# Side-chain replacements in a minibinder for a Bacillaceae DUF2726 domain-containing protein

Target, a DUF2726 domain-containing protein from Bacillaceae: MYPKKFLEGSRCRWCTFEQRGEKQRKTTRDFQREVKMETGDEFEVISEYQGAHEPIQVKHRECGRIFELEAARNLLVFPRCRLCKNNESIGEKMVREFLQERSWDYQSQYRFYDCRDRYPLPFDFAVFNKNELAFLIEYDGHGHFRPVEIYGGEEEFKEVKRRDQMKTDYCKERNIHLLRIPYFEREDMAEIIDQFIEENELSME

Starting binder: MSEEEKEKIIEKIRELSEKLEEVEDEEEFANLVDKAFYLAQKLPDEPKYKKLKDVLVDYLYFNEADKESVLEALKEVINQ

Here is the predicted structure of the unmutated complex.
Amino acid sequence: MYPKKFLEGSRCRWCTFEQRGEKQRKTTRDFQREVKMETGDEFEVISEYQGAHEPIQVKHRECGRIFELEAARNLLVFPRCRLCKNNESIGEKMVREFLQERSWDYQSQYRFYDCRDRYPLPFDFAVFNKNELAFLIEYDGHGHFRPVEIYGGEEEFKEVKRRDQMKTDYCKERNIHLLRIPYFEREDMAEIIDQFIEENELSME
Amino acid sequence: MSEEEKEKIIEKIRELSEKLEEVEDEEEFANLVDKAFYLAQKLPDEPKYKKLKDVLVDYLYFNEADKESVLEALKEVINQ
Repeated sequence: MYPKKFLEGSRCRWCTFEQRGEKQRKTTRDFQREVKMETGDEFEVISEYQGAHEPIQVKHRECGRIFELEAARNLLVFPRCRLCKNNESIGEKMVREFLQERSWDYQSQYRFYDCRDRYPLPFDFAVFNKNELAFLIEYDGHGHFRPVEIYGGEEEFKEVKRRDQMKTDYCKERNIHLLRIPYFEREDMAEIIDQFIEENELSME
Repeated sequence: MSEEEKEKIIEKIRELSEKLEEVEDEEEFANLVDKAFYLAQKLPDEPKYKKLKDVLVDYLYFNEADKESVLEALKEVINQ
């Protein structure tokens, strides 16, 4: 295992110490480890890694589809299957399974016509009680918390934050309960959801 | 990047845009859009190219753009 990423306020640095001449590039195994870190077990790397900007073939385990990315790094930037009907991440899947375990009525990718940027903005889940909207859940992946260099870094990150704020403002104006679950709290989502319901005195049956 | 390099990339994107207008298969369409995205990532960081990349990502990964939006965004870049 290579030494860790080194992050500073205004820029990211990589620090590594390596035997000279042996490793100047990331191996297929190293890339597979990164994919696991970013996506859990959702994606399998099935071809050789030949560089961040070189093609790679991957399999989406949930749907079984295999596809080629023209640039391998895009899997780390956008850890989603472009061929899948629902484009669900592992964290979104965990939320959905939690909602199903509770036998709650819900809809995925819920949109309000008047909550939009260019298109109506989708909320990951809308949870209903007796045919009335009780609350919304947003699962926030890594792109909500750091700039992504491929997209112009700071400018694209500002757009993500702007859209997030539009959703927040929309919910505030209409007294809609919105729960956000960041990817780094994924393992605690059951407790987070239960506490949210209690804190907001929501009636769920 | 040189203007010459940019024009070569845009010409490749134009070729993909023309193919995309004829493709009916959903997987083939998405695969060609990924190729267009790869090329768009090489373009200078300008608002019009950022807009294109946003639409392609919305189509590829977020299920937020439709095929018509992709084709329109491509035409805006190649018809500059």

All structures and effects on binding described here were predicted computationally, not measured.

## Trial 1: Y61F

Set against the starting design, the first parent, the Y61F variant was predicted to bind far worse. Binder Tyr61, on helix 3, had rested against target Phe78 and Arg80, with a backbone hydrogen bond to Arg80. With phenylalanine, no reliable binding pose emerged. Only a hydroxyl had been removed, and the hydrogen bond did not involve it, so these contacts do not explain the loss.

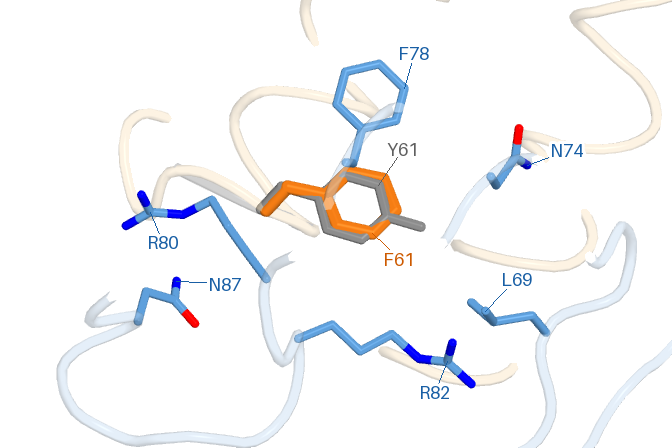
Y61F laid onto the parent's pose near target Phe78 and Arg80, with the old side chain gray, the new one orange and target residues blue. Only one of the repeated predictions is pictured each time, with dashes for its possible hydrogen bonds; the text goes by what most predictions agree on, which may be fewer bonds.

## Trial 2: E27N+K50Y+D54R

E27N+K50Y+D54R left the binder's predicted hold far looser, with no dependable pose. Binder Glu27, on helix 2, had formed a salt bridge with target Arg65 and touched Leu83; neutral asparagine cannot keep such a charge pair. Binder Lys50 and Asp54, on helix 3, had no steady partners. No single replacement could be blamed.

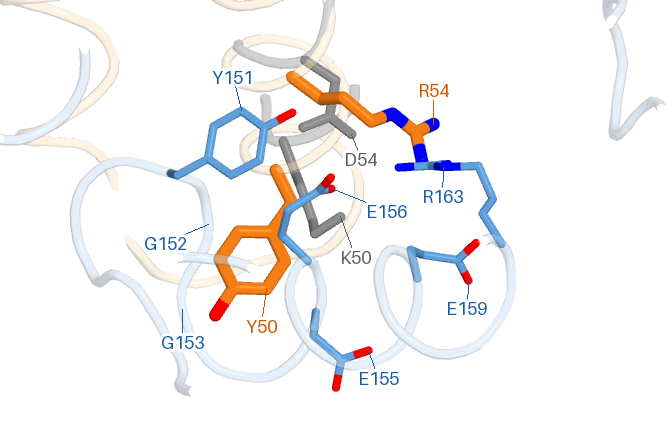
K50Y and D54R near target Tyr151, Glu155 and Glu156.

## Trial 3: E27G+Y38I+Y61Q

Modeling suggested that, upon E27G+Y38I+Y61Q, the binder lost much of its affinity. Binder Tyr38, on helix 2, had lain against target Glu70 and Ala71 and hydrogen-bonded to the His53 backbone. Removing its ring, the ring at 61 and the charge at 27 disturbed three contact points together, and the complex could no longer be placed with confidence.

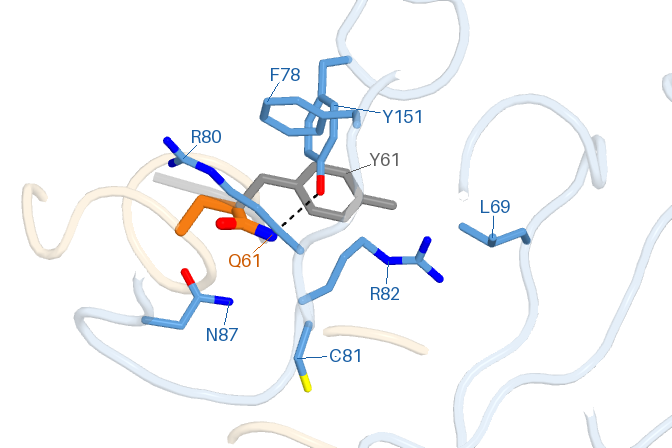
Y61Q beside target Phe78, Arg80 and Arg82.

## Trial 4: D34E+N63M

The D34E+N63M form performed far worse than the parent in prediction and found no convincing pose. Binder Asp34, on helix 2, had paired with target Arg82 and hydrogen-bonded to the Glu70 backbone, close to that residue's negative charge. A longer acid may fit this spot poorly, although the binder's loop residue Asn63, which had grazed target Asn87, changed too.

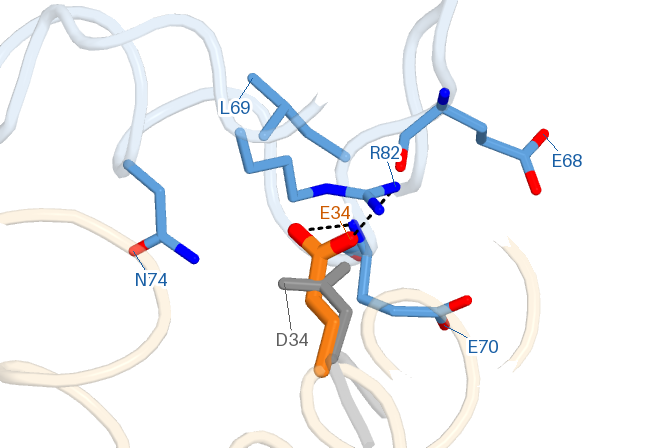
D34E beside target Glu70 and Arg82.

## Trial 5: N31E

The verdict on N31E was likely much worse binding. Binder Asn31, on helix 2, had hydrogen-bonded to target Arg82. Glutamate might seem a natural partner for arginine, yet no trustworthy pose resulted. Its extra length, or its charge one turn from binder Asp34, may have been unwelcome.

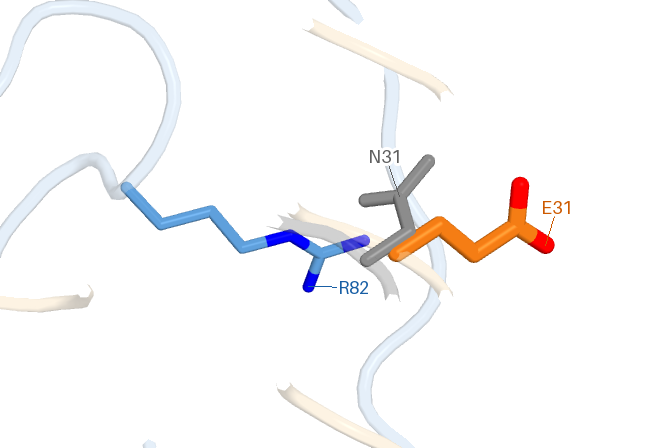
N31E beside target Arg82.

## Trial 6: K50H

After K50H, the modeled interface was more stable, and this variant became the parent. Binder Lys50 had made no lasting contact, whereas His50 settled against target Arg13 as the pose shifted. A mostly neutral ring may sit beside arginine more comfortably than a positive lysine, though the repositioning could also have contributed.

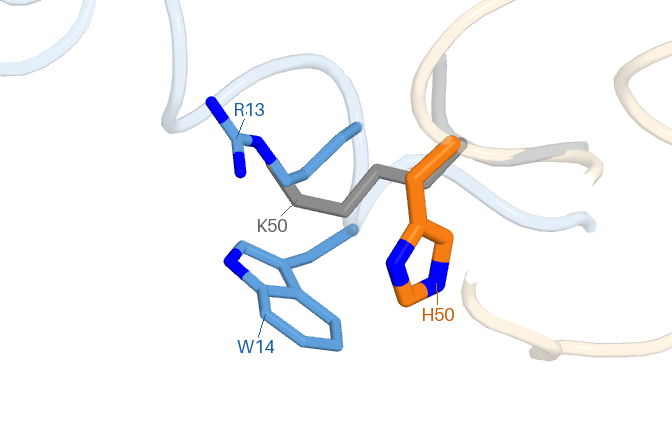
K50H near target Arg13 and Trp14, with the old binder laid onto the new pose.

## Trial 7: D34V+F62V

Compared with the new parent, D34V+F62V was predicted to be far inferior, and its pose was unresolved. Binder Phe62, on helix 3, had nestled among target Phe6, Phe78 and Ile90, with a backbone hydrogen bond to Ile90. Valine offers much less surface there, and at 34 it cannot form a salt bridge with target Arg82. Either loss could have mattered.

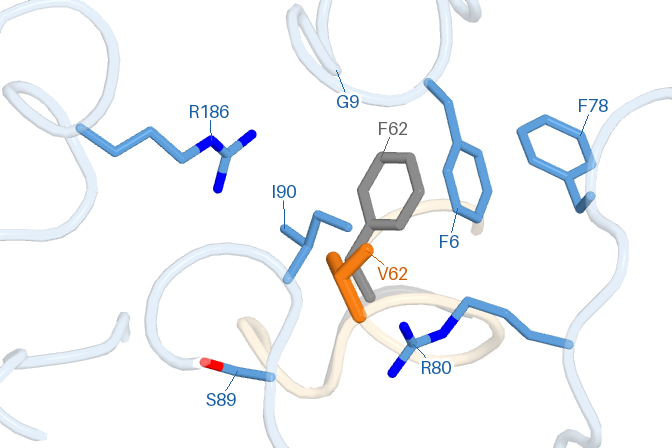
F62V laid onto the parent's pose near target Phe6, Phe78 and Ile90.

## Trial 8: Y38V+F62Y

Y38V+F62Y tightened the predicted hold, and both replacements were carried forward. Binder Val38 kept the contacts with target Glu70 and Ala71 but gave up tyrosine's contact with Phe17 and its bond to the His53 backbone. Binder Tyr62 lay against target Arg80 instead of the hydrophobic cluster that Phe62 had used.

Binder Tyr61 also gained contact with Arg80, and binder Asp34 no longer faced the like charge of target Glu70 at close range. Relieved repulsion and aromatic packing against arginine could both have helped, but neither replacement was tested alone.

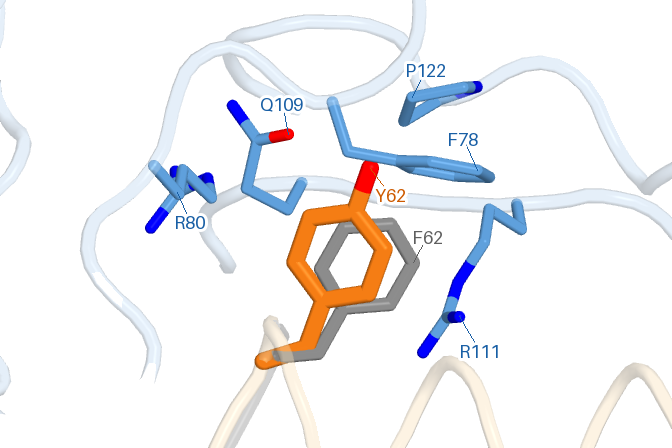
F62Y near target Phe78, Arg80 and Gln109, with the old binder laid onto the new pose.

## Trial 9: K53L+Y61W+E64K

With K53L+Y61W+E64K, modeling suggested that the binder gained affinity, and the variant became the parent. Binder Trp61 retained the contacts with target Phe78 and Arg80, reached Arg82 and made a backbone hydrogen bond to Arg80. A broad indole ring plausibly suits this aromatic, arginine-rich patch. Two previously unengaged binder positions also joined in: Lys64, in a loop, bonded to the target Ser108 backbone and leaned on Gln109, while Leu53, on helix 3, brushed Arg118 and Tyr119.

The pose shifted, bringing binder Asp45 against target Arg118 and binder His50 into a hydrogen bond with target Tyr113. Binder Glu27 and Asp34 lost their packing with target Leu83 and Arg82, respectively. The gain could be credited only to the set.

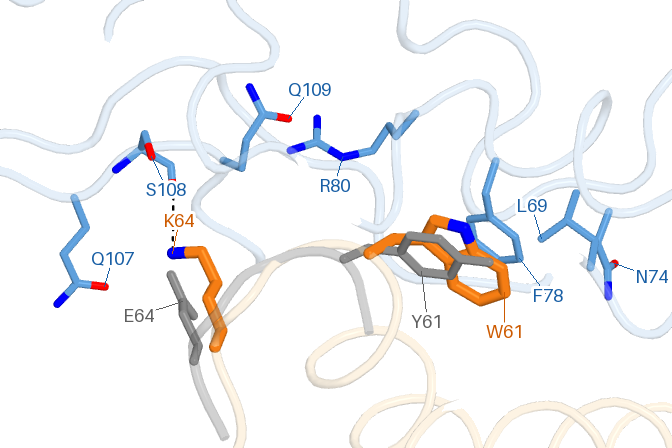
Y61W and E64K near target Phe78, Arg80, Ser108 and Gln109.

## Trial 10: L53Y+Y62G

The L53Y+Y62G form was predicted to perform far worse than the parent. Binder Tyr62 had covered target Arg80 and Gln109; glycine made no steady contact and may also have weakened the helix. Binder Tyr53 only skimmed target Phe78. The pose moved, separating binder Val57, Asp58 and Lys64 from target Tyr119, Arg111 and Ser108, respectively.

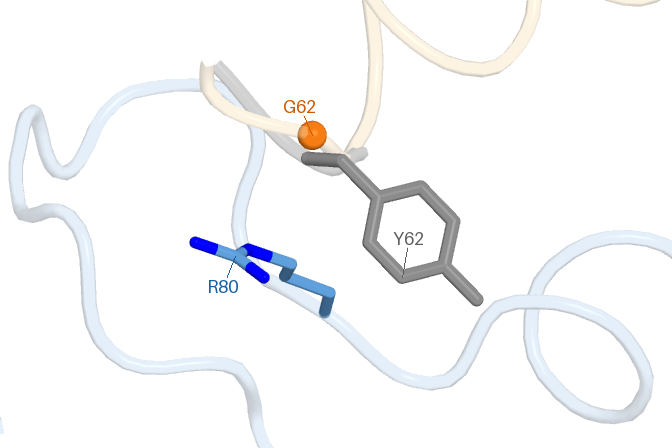
Y62G beside target Arg80, with the old binder laid onto the new pose.

## Trial 11: D45P

For D45P, the prediction was worse binding. Binder Asp45, in the loop between helices 2 and 3, had formed a salt bridge with target Arg118, whereas proline had no stable partner. Binder Tyr62 gained contact with target Arg111, but binder Leu60 left target Arg82. The missing charge pair was the simplest explanation.

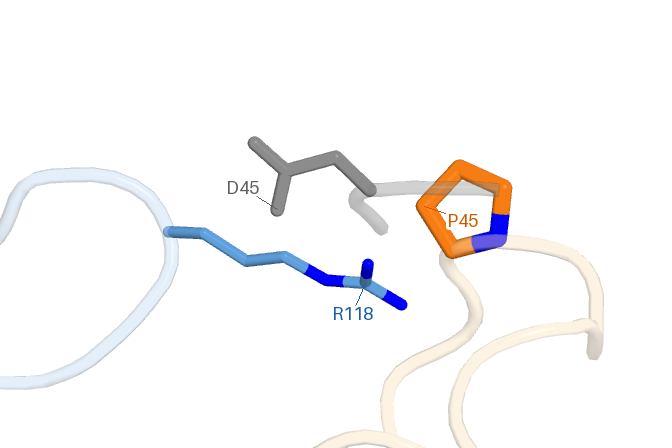
D45P beside target Arg118.

## Trial 12: K35R+V57T

After K35R+V57T, the modeled interface was about as stable as before, and the parent was kept. On helix 2, binder Arg35 preserved lysine's salt bridge with target Glu70. On helix 3, binder Thr57 stayed against target Phe78 but traded valine's contact with Tyr119 for a hydrogen bond to Arg111. Conserving charge at one position and shape at the other apparently sufficed.

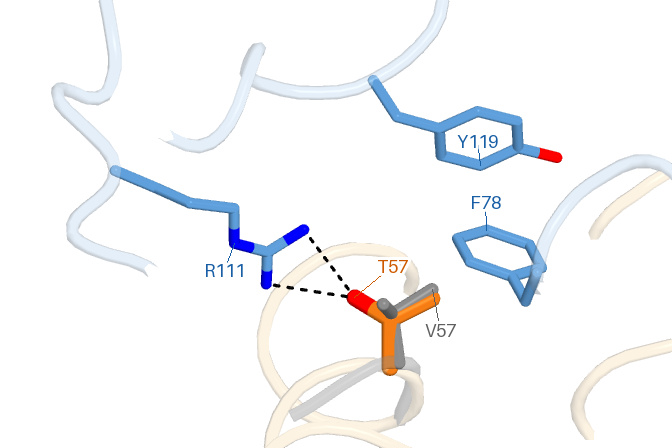
V57T among target Phe78, Arg111 and Tyr119.

## Trial 13: N31M+P47R+D54Y

Set against the parent, N31M+P47R+D54Y was far inferior in predicted binding. Binder Asp54 had by now formed a salt bridge with target Arg116 and rested on Pro120; in a shifted pose, Tyr54 met target Tyr2, Phe6 and Tyr151 instead. Binder Met31 lacked asparagine's hydrogen bond to target Arg82, and position 47, on helix 3, swapped a faint contact with target Tyr113 for one with Glu155. Binder Phe37 and Gln41 both lost target Tyr119. The new aromatic contacts apparently did not compensate.

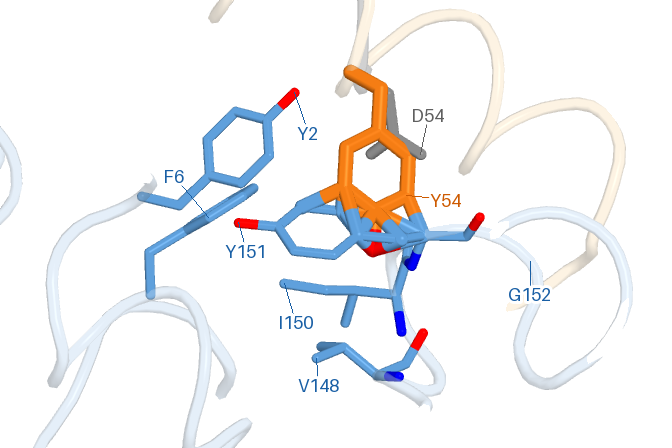
D54Y near target Tyr2, Phe6 and Tyr151, with the old binder laid onto the new pose.

## Trial 14: D54E

D54E left the predicted hold far looser. Despite keeping the charge, binder Glu54 lost the salt bridge to target Arg116 and only grazed Tyr119 and Pro120. Binder His50 also lost its packing with target Tyr113, and binder Trp61 its backbone bond to target Arg80. This site seemed to need aspartate's short reach as well as its charge.

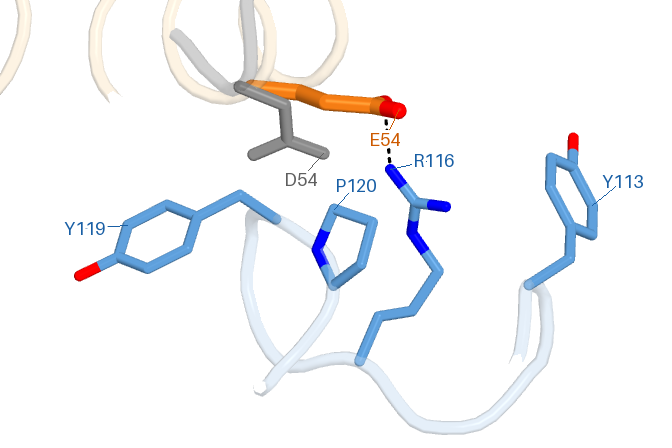
D54E near target Arg116, Tyr119 and Pro120.

## Trial 15: D34E

Modeling suggested that, upon D34E alone, the binder lost affinity. Binder Glu34 still bonded to the target Glu70 backbone, but it approached that residue's negative charge and touched Arg82 without a salt bridge. The pose shifted as well. The extra methylene probably exchanged an attraction for a repulsion, consistent with trial 4.

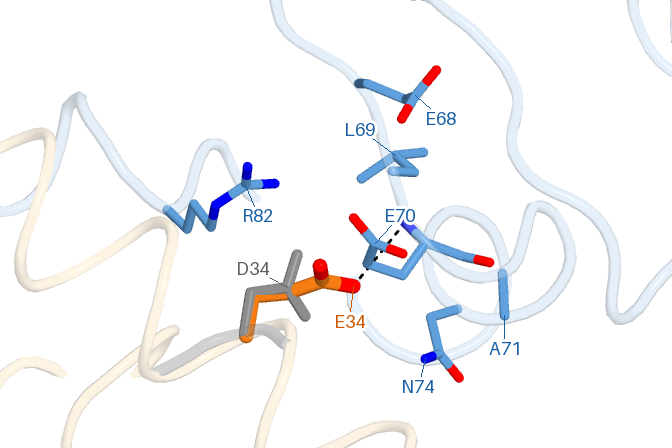
D34E near target Glu70 and Arg82, with the old binder laid onto the new pose.

## Trial 16: F37W+D58N

The F37W+D58N form performed far worse than the parent in prediction, with no credible pose. Binder Phe37, on helix 2, had fitted against target Phe78 and Tyr119, where tryptophan may be too bulky. Binder Asp58, on helix 3, had made a salt bridge with target Arg111 that asparagine cannot reproduce. The two effects could not be separated.

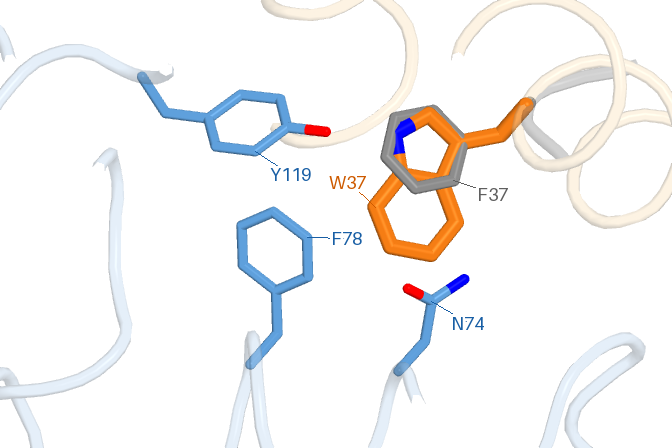
F37W laid onto the parent's pose near target Asn74, Phe78 and Tyr119.

## What this target wants from a binder

The best design came from trial 9 and carried Y38V+K50H+K53L+Y61W+F62Y+E64K. It had a confidently modeled interface and was predicted to bind far better than the starting design.

Final binder: MSEEEKEKIIEKIRELSEKLEEVEDEEEFANLVDKAFVLAQKLPDEPKYHKLLDVLVDYLWYNKADKESVLEALKEVINQ

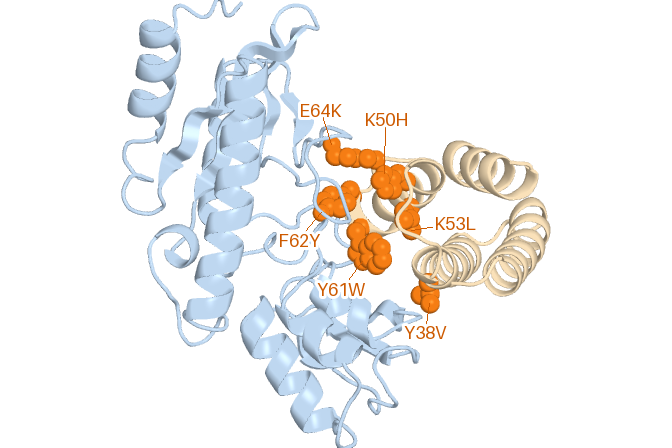
The final complex, with the target pale blue, the binder pale orange and side chains that differ from the start as orange spheres.

The predictions favor a binder that covers target Phe78 and Tyr119 with Phe37 and a compact side chain at 57, and lays large aromatic rings, Trp61 and Tyr62, against target Arg80. Binder Leu60 and Val38 add nonpolar contact with target Arg82 and Ala71, respectively.

Around this core, they favor aspartates at binder positions 34, 45, 54 and 58, paired in order with target Arg82, Arg118, Arg116 and Arg111, and a positive residue at 35 facing target Glu70. Hydrogen bonds complete the interface: binder Asn31 to target Arg82, Gln41 to Asn74 and Tyr119, His50 to Tyr113, and Lys64 to the Ser108 backbone.

The clearest things to avoid, each predicted to hurt on its own, are glutamate at 31, 34 or 54, proline at 45 and, in the starting design, phenylalanine at 61. Shrinking residue 62, or enlarging 37 while neutralizing 58, also looks unfavorable, though that evidence came only from combined replacements. On this arginine-rich surface, the predictions favor matching each side chain's length as carefully as its charge.